Target: sulfite oxidase from Candidatus Kryptonia, possibly a single domain of it.

Target sequence: MPFFIVQHRHESNNCPAKNPELGQMLLKHLASAKDYKIEIKSEGVVDGSHRLFLFVESESRENVENFMKPFSQFGEVEILSASLCESVVERGGC

Starting antibody Fv, numbered sequentially along each chain: VH: QVQLVESGAEVKKPGSSVKVSCKASGGSFDTLVLSWVRQAPGRGLEWMGRFILFWDDANYAQNFPGRVTITADKSTSTVYMELRSLTSDDTAVYYCARKKNFLIMDVWGQGTMVTVSS VL: AIRMTQSPSTLSASVGDRVTITCRASQTVNDNLAWYQQKPGKAPKLLIYDATSLQSGVPSRFSGSGSGTEFTLTISSLQPDDFATYYCQQEYSLTSYTFGQGTRLEIK

Computed backbone of the complex, before any changes:
């Protein structure tokens, strides 16, 4: 299954965590990843920088784009096609 | 830029329903969060509810219990608000508004006058 | 529900005056407060969001201040175009957005 590294960045004055109800809605959205045919392997926010990283598996980039649409309202979303290190070694190249 | 165009004025009898449309253009419809706000003549603004297009999800103000339904038609980029069991107290201008970042109503429709009279 | 109370209900002032309108919330709304201007027969127009941030295209004579429960909209030098009704709105509760009752600004 294709693997993606996803970054979301927003400015500190546009942080959804400032509003507790909005924060809970976005957490609920992350928990709904399977409804978008997304498996989140790992996720986290870099302390002090307002950057969210997701490591996900999905059949298509389009599914990841659709899943990330709510976050695009707060800032930039970058979706990178990627491989697990084991997969790169197995096929003998990046 | 997102633009919102509402349906035309309506005259209704008490006890009936009204359905106001809000057509969106100039943006990605799937990412919109739309609110409905009304204003009775000479009165202030009253929030009625919102619809989140991405989640196909509606939420309603507590002062309209069971009377409001907000729906969307993605094929026509249109959101609808239906208000049931009308009384003369429902005579108002009904606005749709886009909520930037789920919060801020920065783009407004032109308003739809609904008059409820016998 | 969070109640929003504006004062004064009506304000008369002259061109060039500094005008202040206040908005009080029944509980903290942090910085989640907006100000709108509305002219007769028109849809409301967003002026200020997040209590202090000026919306794009809004004249710099408008400013917002406050946090928590008490907020202020200021017009530093009143212009004829500023004749309108002003509303505050809390954006803290996403399921029960509440407007203040409005302040009508009359220009002498």
């Amino acid at each position: 299954m294709p693997f993606f590294i996803v970054q979301h960045r927003h400015e500190s004055n546009n942080c959804p965590a400032k509003n507790p109800e909005l924060g809970q809605m976005l957490l609920k959205h992350l928990a709904s990843a399977k409804d978008y045919k997304i498996e989140i392997k790992s996720e986290g926010v870099v302390d002090g920088s307002h950057r969210l990283f997701l490591f996900v598996e999905s059949e298509s980039r389009e599914n990841v784009e659709n899943f990330m649409k709510p976050f695009s309202q707060f800032g930039e979303v970058e979706i990178l096609s990627a491989s697990l290190c084991e997969s790169v070694v197995e096929r003998g190249g990046c | 830029q997102v633009q919102l165009v509402e349906s035309g004025a309506e005259v209704k009898k008490p006890g009936s329903s009204v359905k106001v449309s809000c057509k969106a253009s100039g943006g990605s419809f799937d990412t919109l969060v739309l609110s409905w706000v009304r204003q009775a003549p000479g009165r202030g603004l009253e929030w009625m509810g919102r619809f989140i297009l991405f989640w196909d999800d509606a939420n309603y103000a507590q002062n309209f219990p069971g009377r409001v339904t907000i729906t969307a038609d993605k094929s026509t980029s249109t959101v609808y608000m239906e208000l049931r069991s009308l009384t003369s107290d429902d005579t108002a201008v009904y606005y749709c508004a886009r909520k930037k970042n789920f919060l801020i109503m920065d783009v407004w429709g032109q308003g739809t006058m609904v008059t409820v009279s016998s | 529900a969070i109640r929003m109370t504006q004062s004064p209900s009506t304000l008369s002032a002259s061109v060039g005056d500094r005008v202040t309108i206040t908005c009080r919330a029944s509980q903290t709304v942090n910085d989640n407060l907006a100000w709108y201007q509305q002219k007769p027969g028109k849809a409301p127009k967003l002026l200020i969001y997040d209590a202090t941030s000026l919306q794009s295209g809004v004249p710099s004579r408008f400013s917002g201040s406050g946090s928590g429960t008490e907020f202020t909209l200021t017009i530093s030098s009143l212009q004829p175009d500023d004749f309108a009704t002003y509303y505050c709105q809390q954006e803290y509760s996403l399921t029960s957005y509440t407007f203040g009752q409005g302040t009508r600004l009359e220009i002498k």

None of these binders has been made or assayed; all structures and binding effects are predictions.

## Trial 1: CDR-L1

Light-chain N30Q has a neutral predicted effect. Glutamine extends the amide side chain by one carbon, but like asparagine it only grazes target K18. The starting sequence remains the working design.

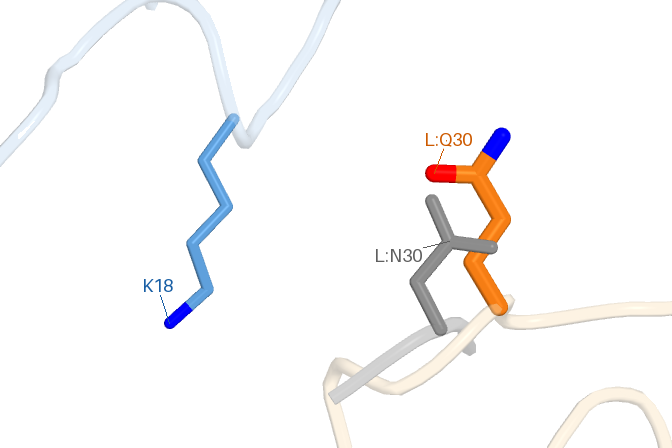
Light-chain N30Q beside target K18, with the old side chain in gray, the new one in orange and target residues in blue. Throughout, dashed lines are the polar contacts of just the one model drawn; the text counts only contacts that most of the models share.

## Trial 2: CDR-H1

Heavy-chain V33Q is computed to make little difference and is not kept. Valine brushes target Q73, whereas glutamine hydrogen-bonds to it. The new bond may only repay the cost of taking two polar groups away from water.

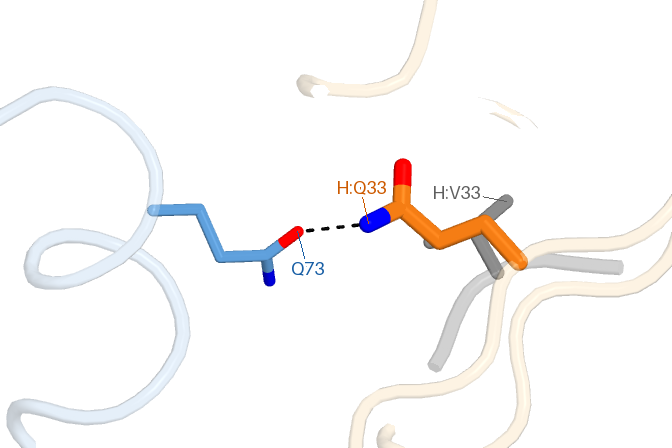
Heavy-chain V33Q with target Q73.

## Trial 3: CDR-H1, H3 and L3

Heavy-chain T31I/K99L with light-chain L94I is computed to be favorable, and all three mutations enter the working design. Heavy-chain I31 keeps threonine's packing against target K69 and backbone hydrogen bond to target Q73. Heavy-chain L99 just reaches that glutamine, where lysine had no lasting contact. Light-chain I94 retains leucine's contacts with target E21 and L22 and adds target M25.

Heavy-chain F102 shifts from target Q73 and F74 to M25, heavy-chain F54 picks up target Q73, and light-chain Y92 leaves target P20. Better nonpolar coverage of the methionine may help, but no single mutation can take the credit.

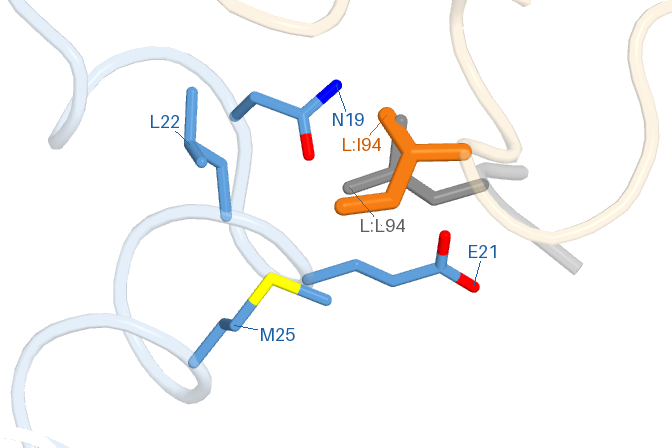
Light-chain L94I among target N19, E21, L22 and M25.

## Trial 4: CDR-L3

The predicted effect of light-chain Y97F is neutral, so tyrosine stays. With or without its hydroxyl, the ring makes no consistent contact with the target. Light-chain Y92 regains its packing against target P20, without evident benefit.

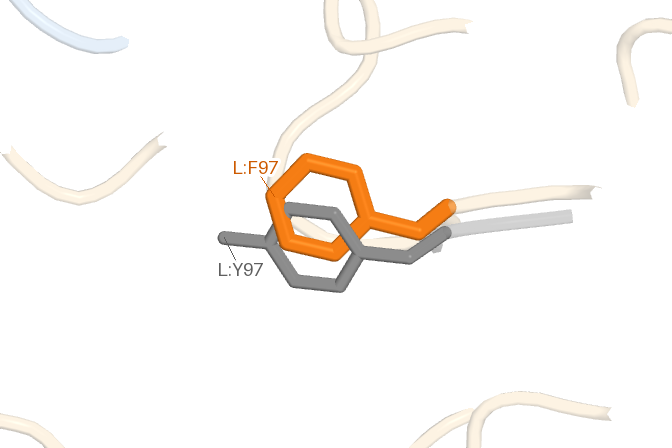
Light-chain Y97F, with no target residue near enough to draw.

## Trial 5: CDR-H2, H3 and L3

Heavy-chain W55H/L99I plus light-chain Y92L has a strongly negative predicted effect and is discarded. In the working design, heavy-chain W55 lies against target M25, H29 and P70 and hydrogen-bonds to that histidine. Heavy-chain L99 skims target Q73, and light-chain Y92 makes a backbone hydrogen bond to target N19. The variant cannot be placed reliably on the target, so its contacts are unknown. Losing tryptophan's broad ring is one plausible cause.

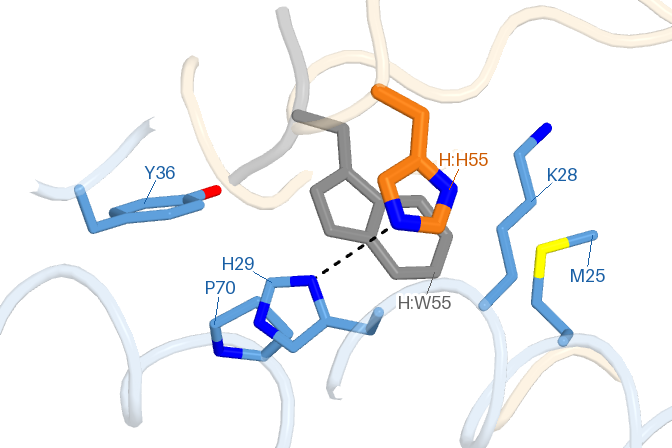
Heavy-chain W55H with target M25, K28, H29, Y36 and P70.

## Trial 6: CDR-H1, H2 and H3

Heavy-chain D30M/F54L/L103V is computed to be highly unfavorable, and the working design stands. Methionine cannot reproduce the salt bridge from heavy-chain D30 to target K69, and leucine replaces an aromatic ring resting on target K69, P70 and Q73. Heavy-chain L103 has only a glancing contact with target N19. The first two losses could both matter, but there is no dependable model of the new complex.

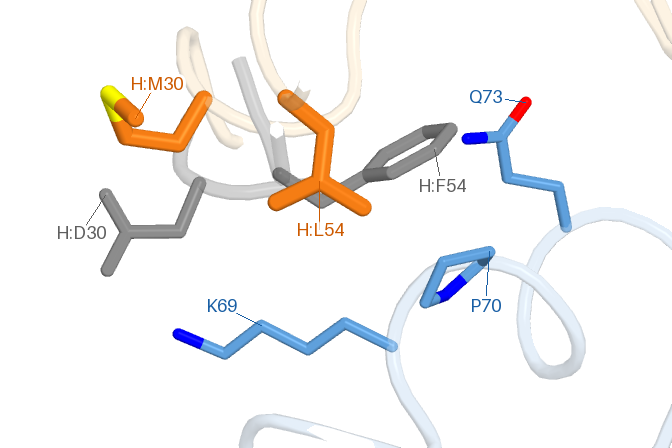
Heavy-chain D30M/F54L near target K69, P70 and Q73.

## Trial 7: CDR-H3, L1 and L3

For heavy-chain L99K with light-chain N32D/T95A, the predicted effect is sharply negative, and none is retained. The replaced residues lightly touch target Q73, N19 and E21, respectively, and the variant's binding geometry is uncertain. Such marginal contacts do not explain so large a loss.

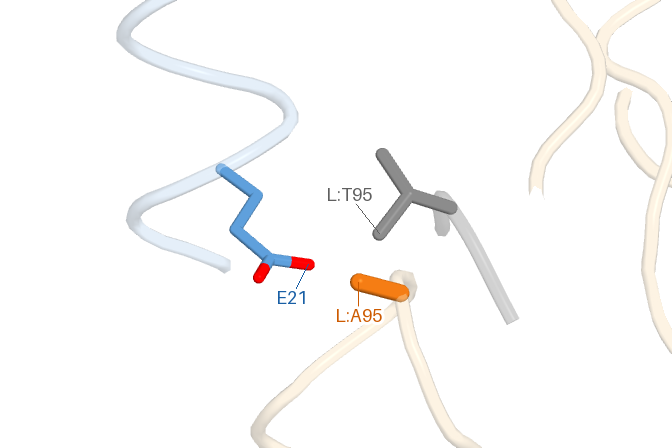
Light-chain T95A beside target E21.

## Trial 8: CDR-L3

Light-chain E91Y/Y92I/S96A has a positive predicted effect and is carried forward. Light-chain Y91 forms a backbone hydrogen bond to target N19, which glutamate hardly reached. Light-chain I92 preserves the neighboring backbone bond, and position 96 stays out of contact.

Light-chain N32 also gains a hydrogen bond to target N19, and heavy-chain L103 settles against target N19 and L22, although heavy-chain I31 loses its bond to target Q73. Together, the mutations appear to improve the fit around the target's N19 loop.

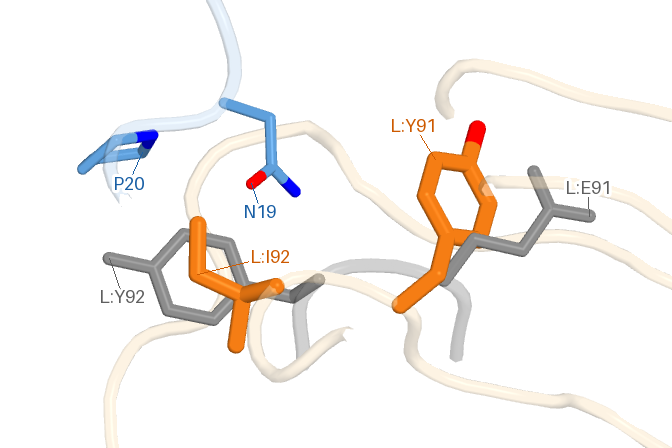
Light-chain E91Y/Y92I with target N19 and P20.

## Trial 9: CDR-H2 and L3

Combining heavy-chain F54M/W55H with light-chain Y91N is computed to be very unfavorable, so the set is dropped. The two heavy-chain rings cover target M25, H29, K69, P70 and Q73, while light-chain Y91 has its backbone bond to target N19. No trustworthy arrangement emerges for the variant. Flexible methionine and the smaller histidine probably cover this helical surface less well, though the light-chain change may contribute.

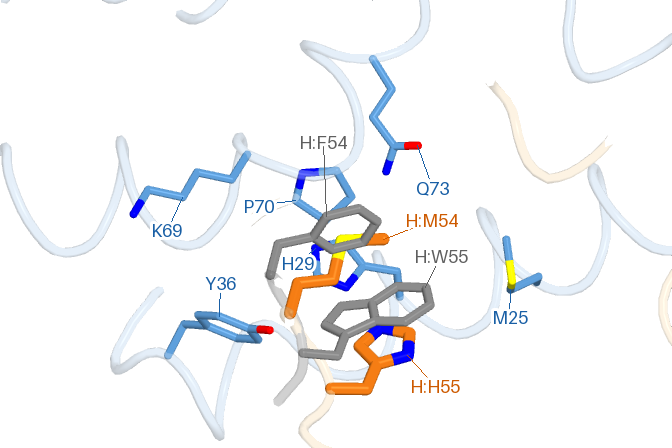
Heavy-chain F54M/W55H with target M25, H29, Y36, K69, P70 and Q73.

## Trial 10: CDR-H3 and L3

Heavy-chain L103S with light-chain I92R/I94N has a large negative predicted effect and is set aside. Serine gives up leucine's packing against target N19 and L22. Light-chain R92 trades the backbone bond to target N19 for contact with target P20, and light-chain N94 holds target E21 but loses target L22 and M25.

Light-chain N32 also loses its bond to target N19, while light-chain D31 gains a salt bridge to target K18. The polar replacements likely leave the target's nonpolar patch poorly covered.

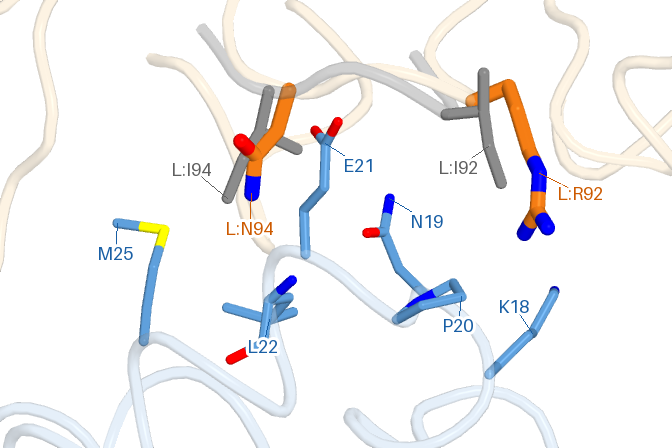
Light-chain I92R/I94N with target K18 through L22 and M25.

## Trial 11: CDR-H1, H3 and L3

Heavy-chain I31H/F102L plus light-chain I92S is computed to be unfavorable, leaving the working design unchanged. Histidine firms up isoleucine's faint contacts with target K69 and Q73. However, heavy-chain L102 reaches only target L22, where phenylalanine also covered target M25. Light-chain positions 92 and 32 both lose hydrogen bonds to target N19. These losses seem to outweigh the gains, which include the light-chain D31 salt bridge to target K18.

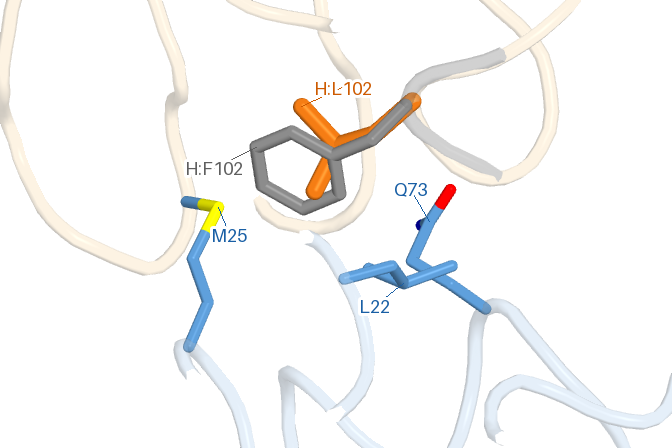
Heavy-chain F102L with target L22, M25 and Q73.

## Trial 12: CDR-L3

The predicted effect of light-chain S93D is negative, and serine is kept. Serine only brushes target E21, whereas aspartate puts a second negative charge beside it. Repulsion is the likely cause, and a salt bridge from light-chain D31 to target K18 does not compensate.

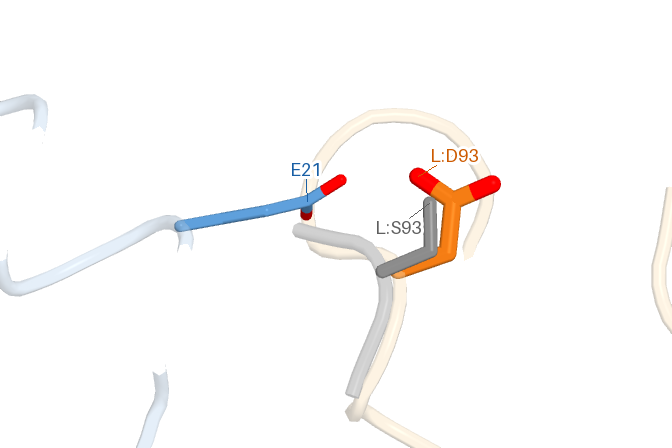
Light-chain S93D next to target E21.

## Trial 13: CDR-L3

Light-chain Y97F is computed to be favorable and joins the working design. Neither ring contacts the target consistently. Elsewhere, heavy-chain I31 recovers its backbone bond to target Q73, and heavy-chain I52 and F54 gain packing against target M25 and H29, respectively. Light-chain I94 loses target L22. The same mutation is neutral in trial 4, so the benefit is probably indirect and may depend on the loop changes from trial 8.

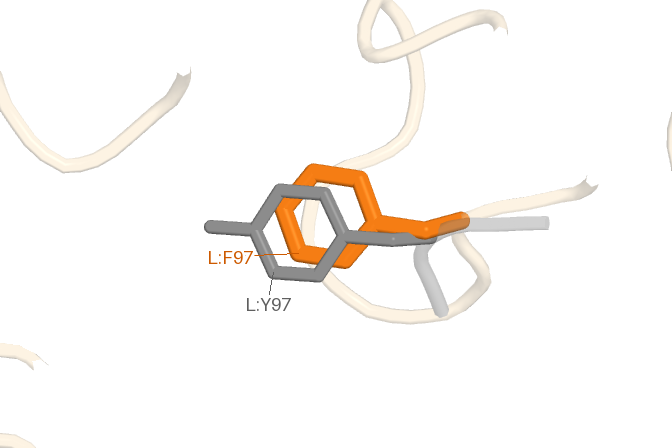
Light-chain Y97F, with no target residue within drawing range.

## Trial 14: CDR-H1

Heavy-chain I31N has a negative predicted effect and is not adopted. Asparagine keeps the backbone bond to target Q73 but loses isoleucine's packing against target K69 and Q73. Heavy-chain F54 exchanges target H29 and Y36 for Q73, and heavy-chain I52 leaves target M25. Isoleucine may therefore help position the adjacent loop.

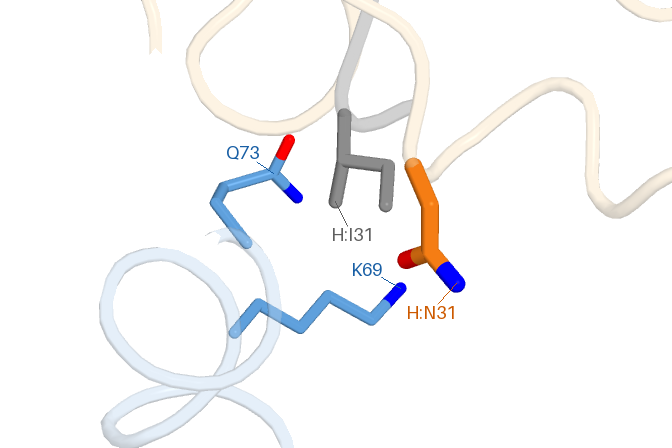
Heavy-chain I31N with target K69 and Q73.

## Trial 15: CDR-H2

Heavy-chain F54W is computed to be unfavorable, so phenylalanine remains. Tryptophan retains packing against target Y36, N66, K69 and P70 and adds a hydrogen bond to that tyrosine. It loses target H29, however, and light-chain I92 loses its backbone bond to target N19. The larger ring may alter how the whole antibody sits.

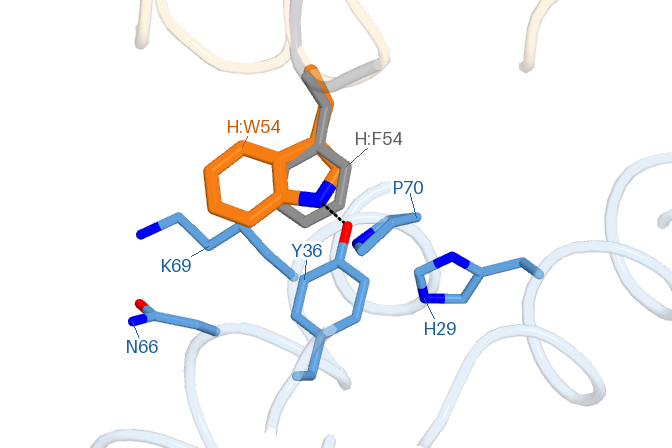
Heavy-chain F54W among target H29, Y36, N66, K69 and P70.

## Trial 16: CDR-H1

With heavy-chain I31Y, the predicted effect is negative, and isoleucine stays. Tyrosine keeps the contact with target K69 and the backbone bond, but packs against target S72 instead of Q73. Heavy-chain I52 and F54 lose the same contacts as in trial 14, suggesting that neither a small amide nor a large ring supports them as isoleucine does.

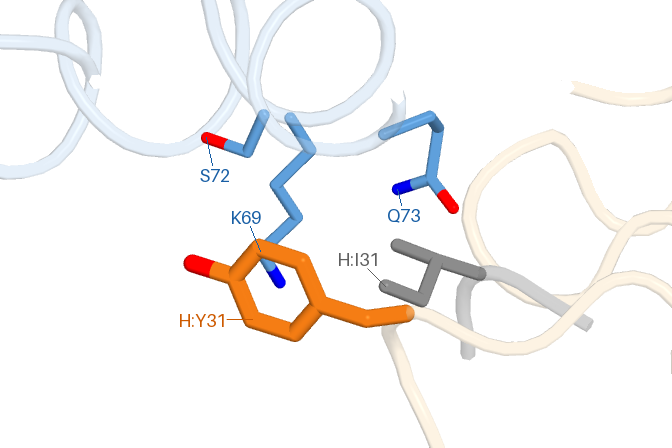
Heavy-chain I31Y with target K69, S72 and Q73.

## Final design

The best design carries heavy-chain T31I/K99L and light-chain E91Y/Y92I/L94I/S96A/Y97F. Their combined predicted effect is strongly positive relative to the start, and the interface is modelled with confidence.

Final sequence: VH: QVQLVESGAEVKKPGSSVKVSCKASGGSFDILVLSWVRQAPGRGLEWMGRFILFWDDANYAQNFPGRVTITADKSTSTVYMELRSLTSDDTAVYYCARLKNFLIMDVWGQGTMVTVSS VL: AIRMTQSPSTLSASVGDRVTITCRASQTVNDNLAWYQQKPGKAPKLLIYDATSLQSGVPSRFSGSGSGTEFTLTISSLQPDDFATYYCQQYISITAFTFGQGTRLEIK

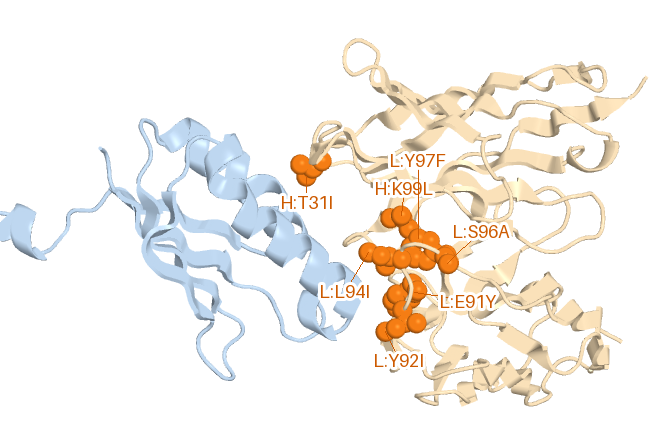
The final complex, with the target in pale blue, the binder in pale orange and side chains that differ from the start as orange spheres.

## What the target wants

Against the target's helices, the predictions favor fitted nonpolar side chains. Heavy-chain F54 and W55 cover target H29 and P70, with branched heavy-chain I31 alongside. Heavy-chain I52, F102 and L103 and light-chain I94 share the patch formed by target L22 and M25.

Polar contacts complete the modelled interface. Acidic heavy-chain D30 pairs with target K69, and the amides of heavy-chain N101 and light-chain N32 bond to target N14 and N19, respectively. Light-chain positions 91, 92 and 94 make backbone bonds to target N19 or E21, so loop shape probably matters there.

The predictions disfavor an acid beside target E21, polar replacements over the nonpolar patch and a larger ring at heavy-chain position 54. Shrinking the heavy-chain aromatics also looks costly, though it is tried only alongside other mutations. An added hydrogen bond or salt bridge is not expected to help when it costs existing packing or bonds to target N19.